# A nanobody against a transcriptional regulator, one side chain at a time

A methionine on one helix of the target, a transcriptional regulator, touches all three CDRs of the starting nanobody. Around it lies a largely hydrophobic helical surface, bordered by more polar loops.

Target sequence: MRMTIGERIKIMRESERLTSLPDTAKMLGLNRDALWRYESGKTIPNAEVIEQILNNPRFEKYALWFMTGKIAPESGQIAPALAHYGQEPTDLPPSERKIG

Starting nanobody: EVQLVESGGGLVQPGGSLTLSCAASGFTVRPIWMAWYRQAPGKKRELVAGILGPKLKIYMDSVKGRFTISRDNAKNSVYLQMNSLRAEDTAVYYCAALALIGGELPYYWGQGTLVTVSS

Structure prediction before any mutation:
């Protein structure tokens, strides 16, 4: 049961109690319609957009969780509060995905 | 085809330094996350350091202040400068990259490079 990228974005936004899509999009430098489409899964954000979201000061503490499902609290990397209520990201590197 | 090629491993005395390099090729999009993991004998592979985008760096606590991760996006390469090495840093070090492909975040791994720290 793999959590989508859009669901991860929504969980971070809701855990930060950012209820205004226009304000959140402005904070992230994104078009409001694009943010809505990312969260709903209608559009898959590209790598640049994901970096833009995760480099934002409100969300960078979730970056390790977002990418890997792991945390490192001693390094300031934590899970969003709502991550415990029904969805989990893909949290492991594919353990033996071949290179090449 | 995607390849991650590590180099720079070797034998070093405690207190010494090494620089690990990892060259990535074959990616159709720039990896979002590049990282170094290590695996010591009898232990699970663990994150050592990672870099996301241009500035976000994450270090395991035991290497903070001693190791520095850096990234050259033009070369699709990631580096690990390891200073003040200790016997406990002995491990196979793996380069890893995570790229966005088809709405998924697949992880890619290198073959590993051995670092041995012994007196």

That methionine is target M67, and it meets binder I32 in CDR1, L52 in CDR2 and L98 in CDR3. Numbering runs sequentially along each chain and follows no antibody scheme. Every structure and every verdict on binding here is computed, not measured. Each design is compared with the working design, the best one up to that point.

## 1. E to Y at position 104

With E to Y at position 104, the predicted interaction is essentially undisturbed. This CDR3 glutamate forms a salt bridge with target R2, whereas tyrosine finds no steady partner. The bridge seems to be worth little, and the start remains the working design.

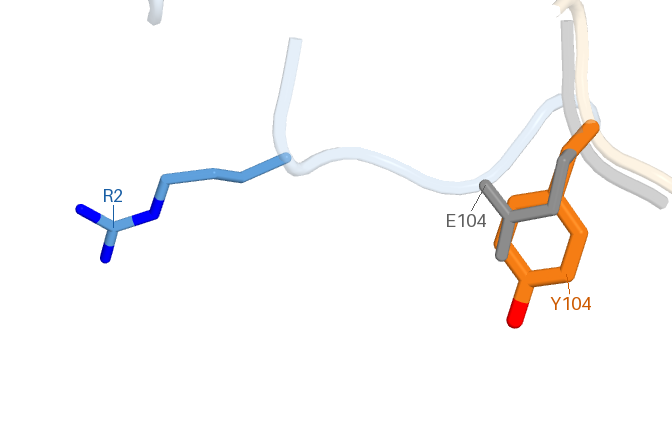
E to Y at position 104 near target R2, with the old side chain gray, the new one orange and target residues blue. These views use one predicted model apiece and draw its polar contacts as dashes; only those that persist from model to model count as bonds in the text.

## 2. L to G at position 100

The predicted effect of L to G at position 100 is unfavorable for binding. The CDR3 leucine rests against target N46 and I50. Glycine holds neither, and binder L52 also loses target M67. Lost packing and a more flexible loop could both contribute, so L100 stays.

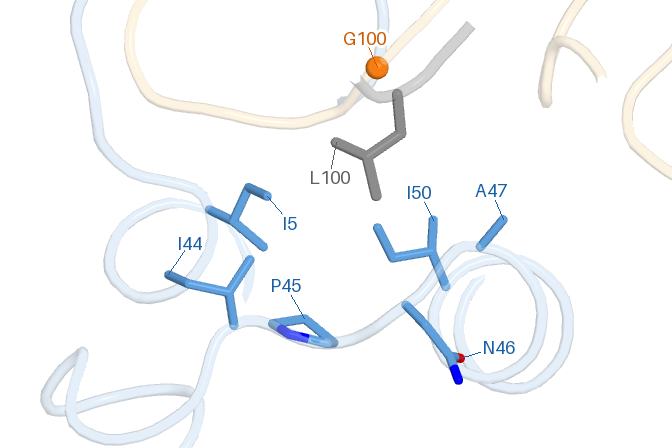
L to G at position 100, with target I5, I44, P45, N46, A47 and I50.

## 3. L to T at position 98

Taken alone, L to T at position 98 is predicted to give far tighter binding. Both side chains touch target M67 from CDR3, but the pose shifts. Binder M60 gains a backbone hydrogen bond to target S75 and binder L105 reaches target F66, while the bridge to target R2 goes. The smaller threonine may let the nanobody seat better. This becomes the working design.

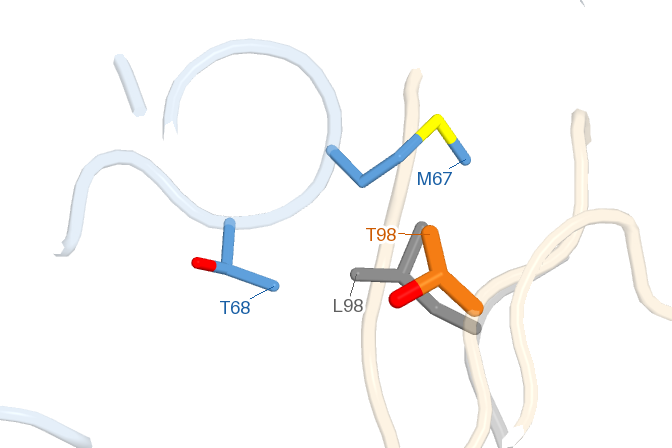
L to T at position 98, with target M67 and T68.

## 4. Y to W at position 107

Under Y to W at position 107, interaction with the target is expected to be disfavored. This CDR3 side chain trades target P94 for T68. Binder I32 loses target E51, binder T98 loses target M67, and binder M60 loses its bond to target S75. The larger ring probably disturbs the seating, and tyrosine stays.

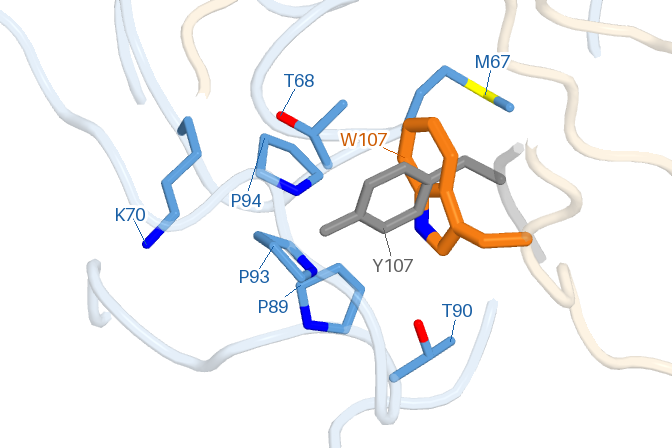
Y to W at position 107, with target residues including M67, T68, K70 and P94.

## 5. W to L at position 33

Owing to W to L at position 33, the predicted interaction is reinforced. The CDR1 tryptophan touches target L64 and M67, and leucine keeps only M67. Binder I32 loses target E51, but binder L52 and K55 gain backbone hydrogen bonds to target N55, with K55 also lying against it. Less bulk seems to let CDR2 close in. The working design now carries L33 and T98.

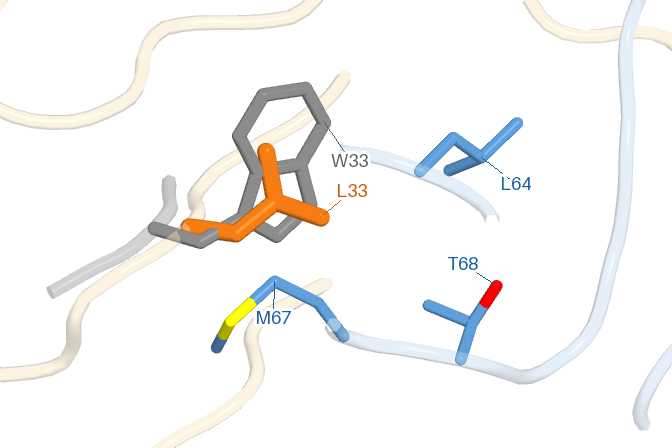
W to L at position 33, with target L64, M67 and T68.

## 6. I to Q at position 58

For I to Q at position 58, the computed effect on binding is unfavorable. Either side chain contacts target Q77 from CDR2, but with glutamine, binder L52 and K55 let go of target N55. A branched, nonpolar residue may support this stretch better than a flexible, polar one. I58 is kept.

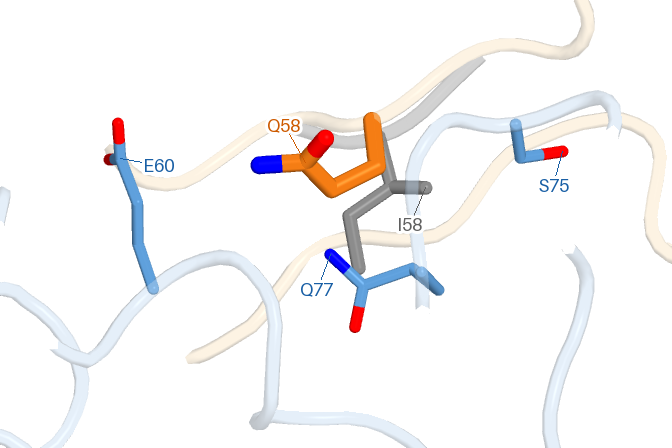
I to Q at position 58, with target E60, S75 and Q77.

## 7. I to H at position 32

The design with I to H at position 32 is predicted to bind far less tightly than the working design. Isoleucine nestles among target A47, I50 and M67, while histidine only grazes A47. Binder R30 and P31 pick up contacts, but binder L52 loses target E51 and M67. A flat, polar ring apparently fits this aliphatic patch poorly, so I32 stays.

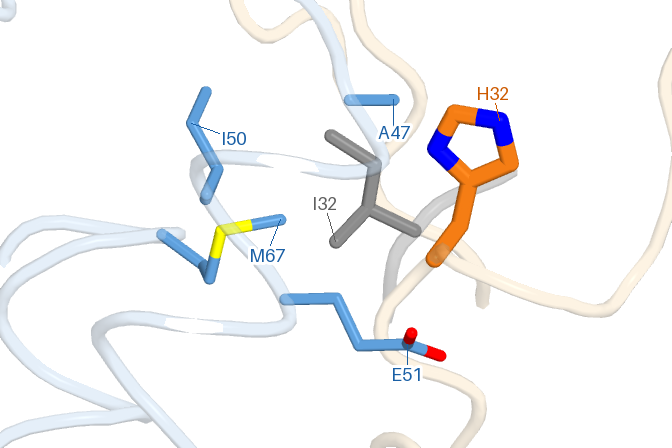
I to H at position 32, with target A47, I50, E51 and M67.

## 8. L to I at position 33

With L to I at position 33, the modelled interaction is disfavored. Both isomers reach target M67, and the only contact lost is the packing of binder K55 against target N55. Branching nearer the backbone may fit less well, though the contacts say little. Leucine is retained.

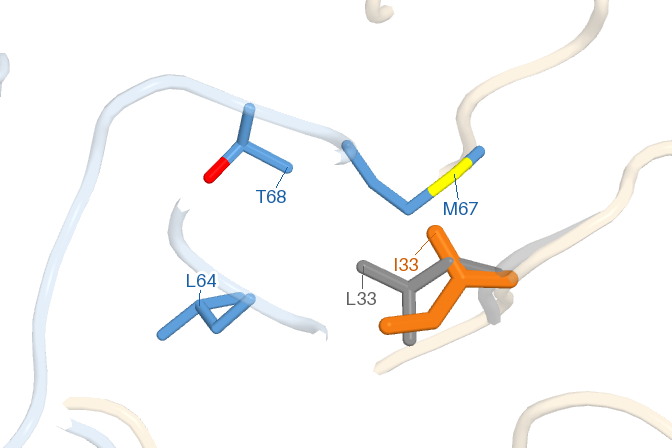
L to I at position 33, with target L64, M67 and T68.

## 9. G to V at position 103

Substituting G to V at position 103 leaves the predicted interaction much as it is. The CDR3 glycine skims target I5 and I44, and valine makes firmer contact with I44. Binder R30 gains a salt bridge to target E48, while binder L100 loses target I50. These changes may cancel, and glycine stays.

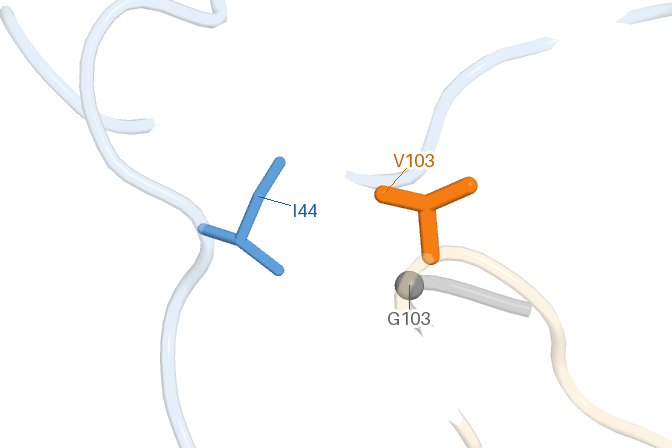
G to V at position 103, with target I44.

## 10. R to G at position 30

The effect of R to G at position 30 is computed to be unfavorable. The CDR1 arginine pairs with target E51, and glycine makes no lasting contact. Binder I32 now touches E51, but binder L52 and K55 lose their bonds to target N55. The positive charge probably helps beside this acidic part of the helix, so R30 is kept.

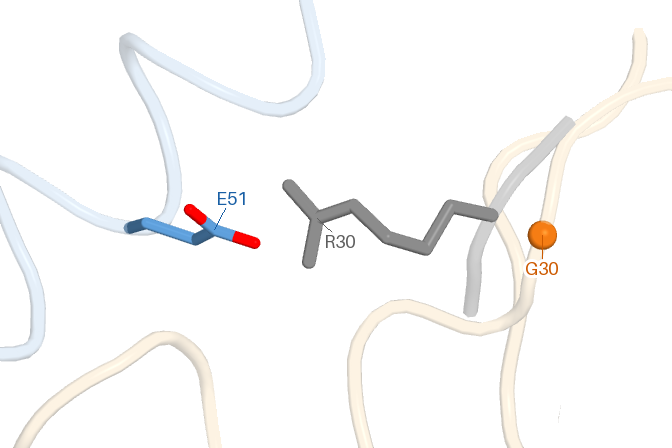
R to G at position 30, with target E51.

## 11. Y to E at position 107

On its own, Y to E at position 107 is predicted to tighten binding. In the current working design the tyrosine lies against target T68. Glutamate instead forms a salt bridge with target K70, and binder framework Y37 settles against the same lysine. Given the tryptophan result, complementary charge seems more useful here than ring area. E107 joins the working design.

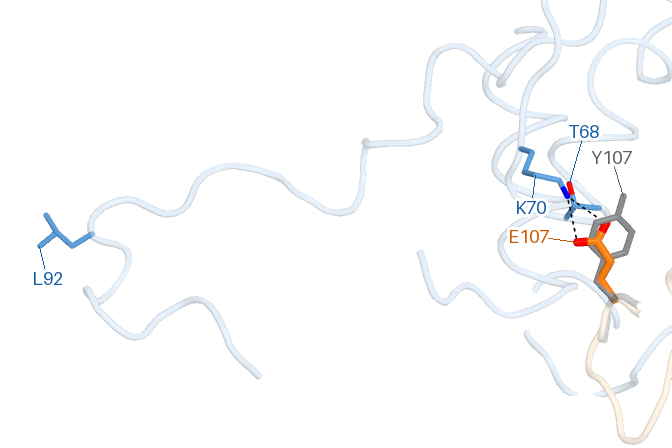
Y to E at position 107, with target T68, K70 and L92.

## 12. G to K at position 103

Under G to K at position 103, binding is expected to be largely unaffected. Like valine, lysine turns a glancing touch on target I44 into proper packing, this time with nothing else changing. That contact appears to add little, and glycine again stays.

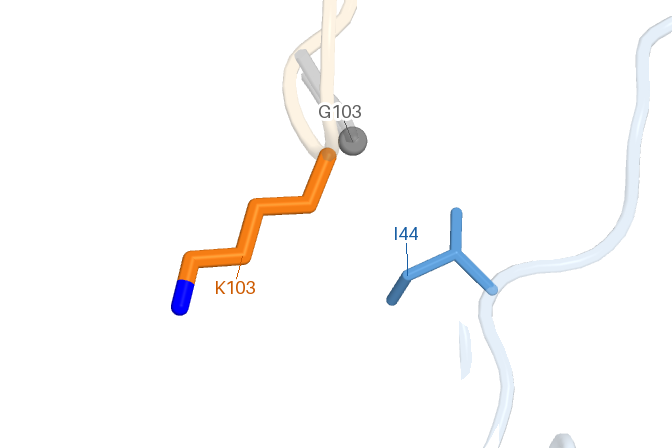
G to K at position 103 beside target I44, with the old binder laid onto the new pose.

## 13. P to L at position 54

After P to L at position 54, the predicted interaction is about as strong as before. The CDR2 proline only brushes target E51 and N55, and leucine holds neither. Binder L52 loses target E51, and the bonds from binder L52 and K55 to target N55 go too. Their loss alone therefore may not explain designs 6 and 10. Proline is retained.

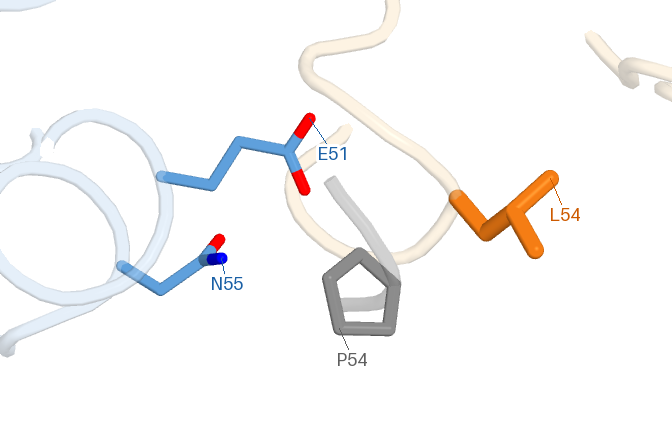
P to L at binder position 54, with target E51 and N55.

## 14. L to N at position 33

The predicted effect of L to N at position 33 is strongly unfavorable. Asparagine still touches target M67, but binder I32 loses target I50, binder L52 slides from target E51 and L54 to A63 and L64, and binder P54 meets target E51. A polar amide beside the methionine seems to upset the surrounding packing. L33 stays.

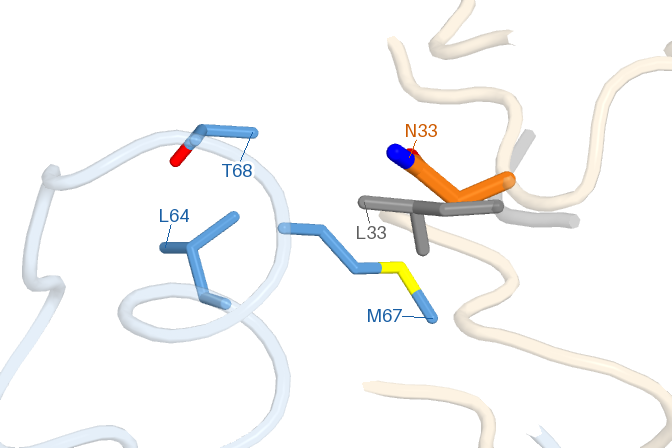
L to N at position 33, with target L64, M67 and T68.

## 15. I to V at position 101

The design with I to V at position 101 is expected to bind about as tightly as the working design. Neither side chain at this CDR3 position engages the target steadily, so removing a methyl group presumably matters little. The working design is unchanged.

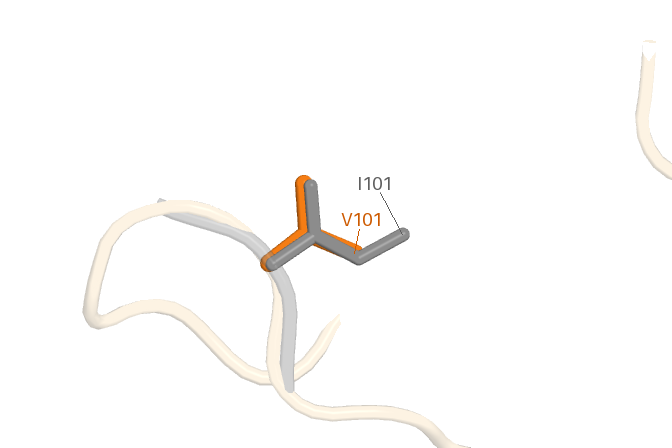
I to V at position 101, with no target residue close enough to be drawn.

## 16. L to D at position 105

With L to D at position 105, the modelled interaction is heavily disfavored. The CDR3 leucine sits against target I5, F66 and M67, and aspartate holds none of them. Binder Y37 also slips off target K70, and binder K55 loses its bond to target N55. A short carboxylate is probably too costly to bury in this hydrophobic patch. Leucine is kept.

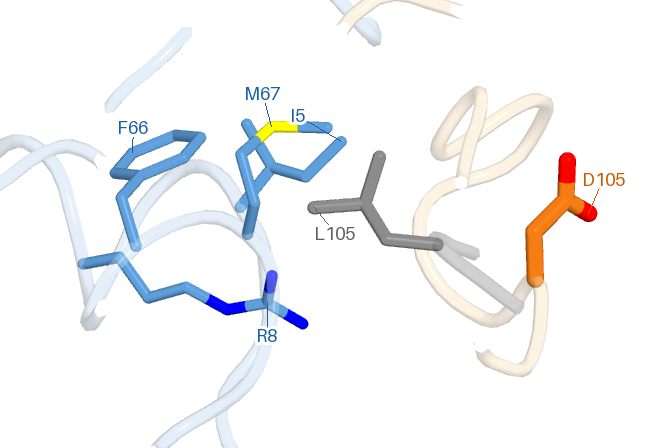
L to D at position 105, with target I5, R8, F66 and M67.

## 17. L to F at position 56

Substituting L to F at position 56 leaves predicted binding essentially undisturbed. Both residues lean on target E60 from CDR2, although with phenylalanine, binder positions 52, 55 and 56 lose their backbone bonds to target N55. Those bonds again look dispensable, unless the larger ring compensates. L56 stays.

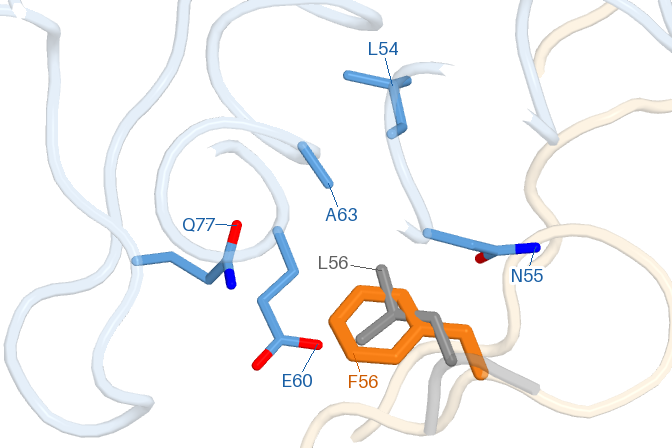
L to F at position 56, with target L54, N55, E60, A63 and Q77.

## 18. Y to T at position 59

For Y to T at position 59, the computed effect is neutral. At this end of CDR2, either residue only skirts target E74 and S75, which may be why the ring is expendable. Binder D61 gains contact with target E74 to no evident benefit, and tyrosine is retained.

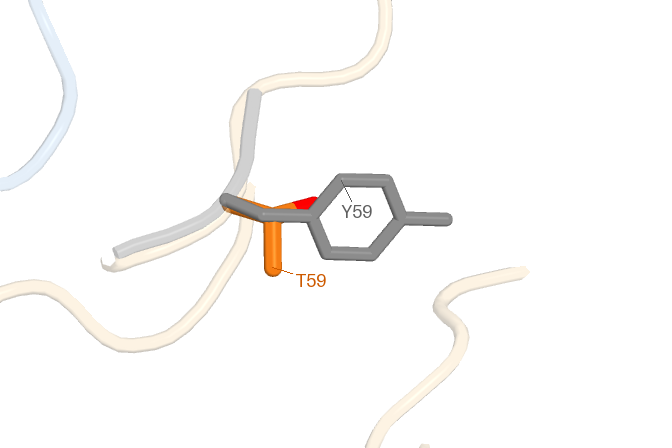
Y to T at position 59, with no target residue near enough to be drawn.

## 19. I to V at position 32

Taken alone, I to V at position 32 is predicted to match the working design in binding. Valine keeps target A47 and M67 but falls short of I50. Set beside histidine, this suggests that aliphatic character matters more than exact length. I32 stays.

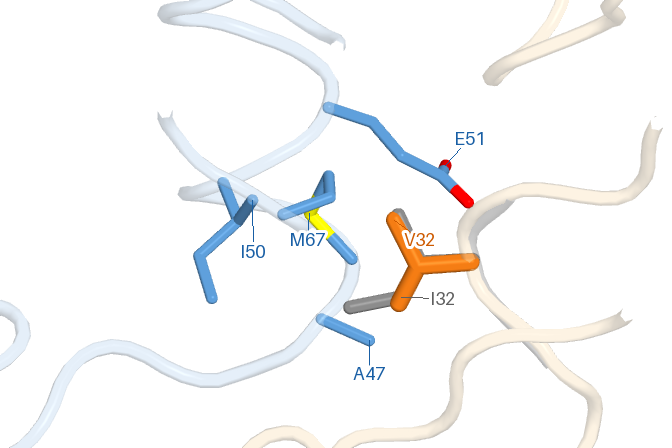
I to V at position 32, with target A47, I50, E51 and M67.

## What the target wants from a binder

The best overall is design 11, which is predicted to bind far better than the start and has a confidently modelled interface. It carries W to L at position 33, L to T at position 98 and Y to E at position 107.

Final nanobody: EVQLVESGGGLVQPGGSLTLSCAASGFTVRPILMAWYRQAPGKKRELVAGILGPKLKIYMDSVKGRFTISRDNAKNSVYLQMNSLRAEDTAVYYCAATALIGGELPEYWGQGTLVTVSS

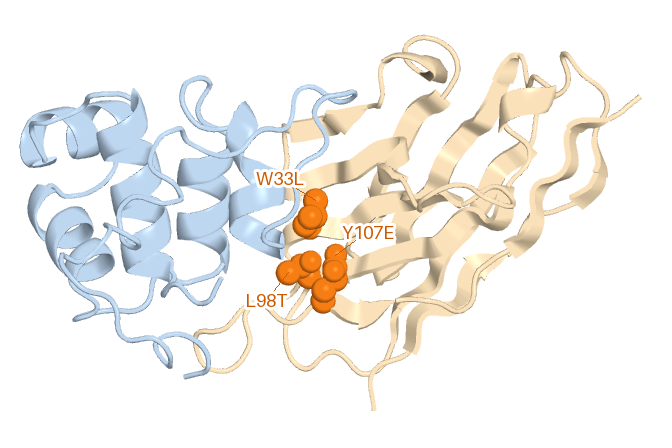
The whole final complex, with the target pale blue, the binder pale orange and the side chains that differ from the start as orange spheres.

The predictions favor moderately sized side chains gathered around target M67, supplied by binder I32, L33, L52, T98 and L105. Position 32 takes isoleucine or valine, position 33 prefers leucine even to its isomer, and position 98 does much better with threonine than with leucine. Leucines at binder positions 100 and 105 extend the packing to target I50, I5 and F66.

Around that core, the predictions favor isoleucine over glutamine at binder position 58, and a glutamate at 107 facing target K70. Arginine is preferred to glycine at binder position 30, although its bridge to target E51 is not a steady feature of the final model. Binder positions 54, 56, 59, 101, 103 and 104 tolerate the substitutions tried.

The largest predicted losses come from putting polar or charged side chains at binder positions 32, 33 and 105, so avoid those first. The predictions also argue against tryptophan at 33 or 107, and against stripping the side chain from position 100.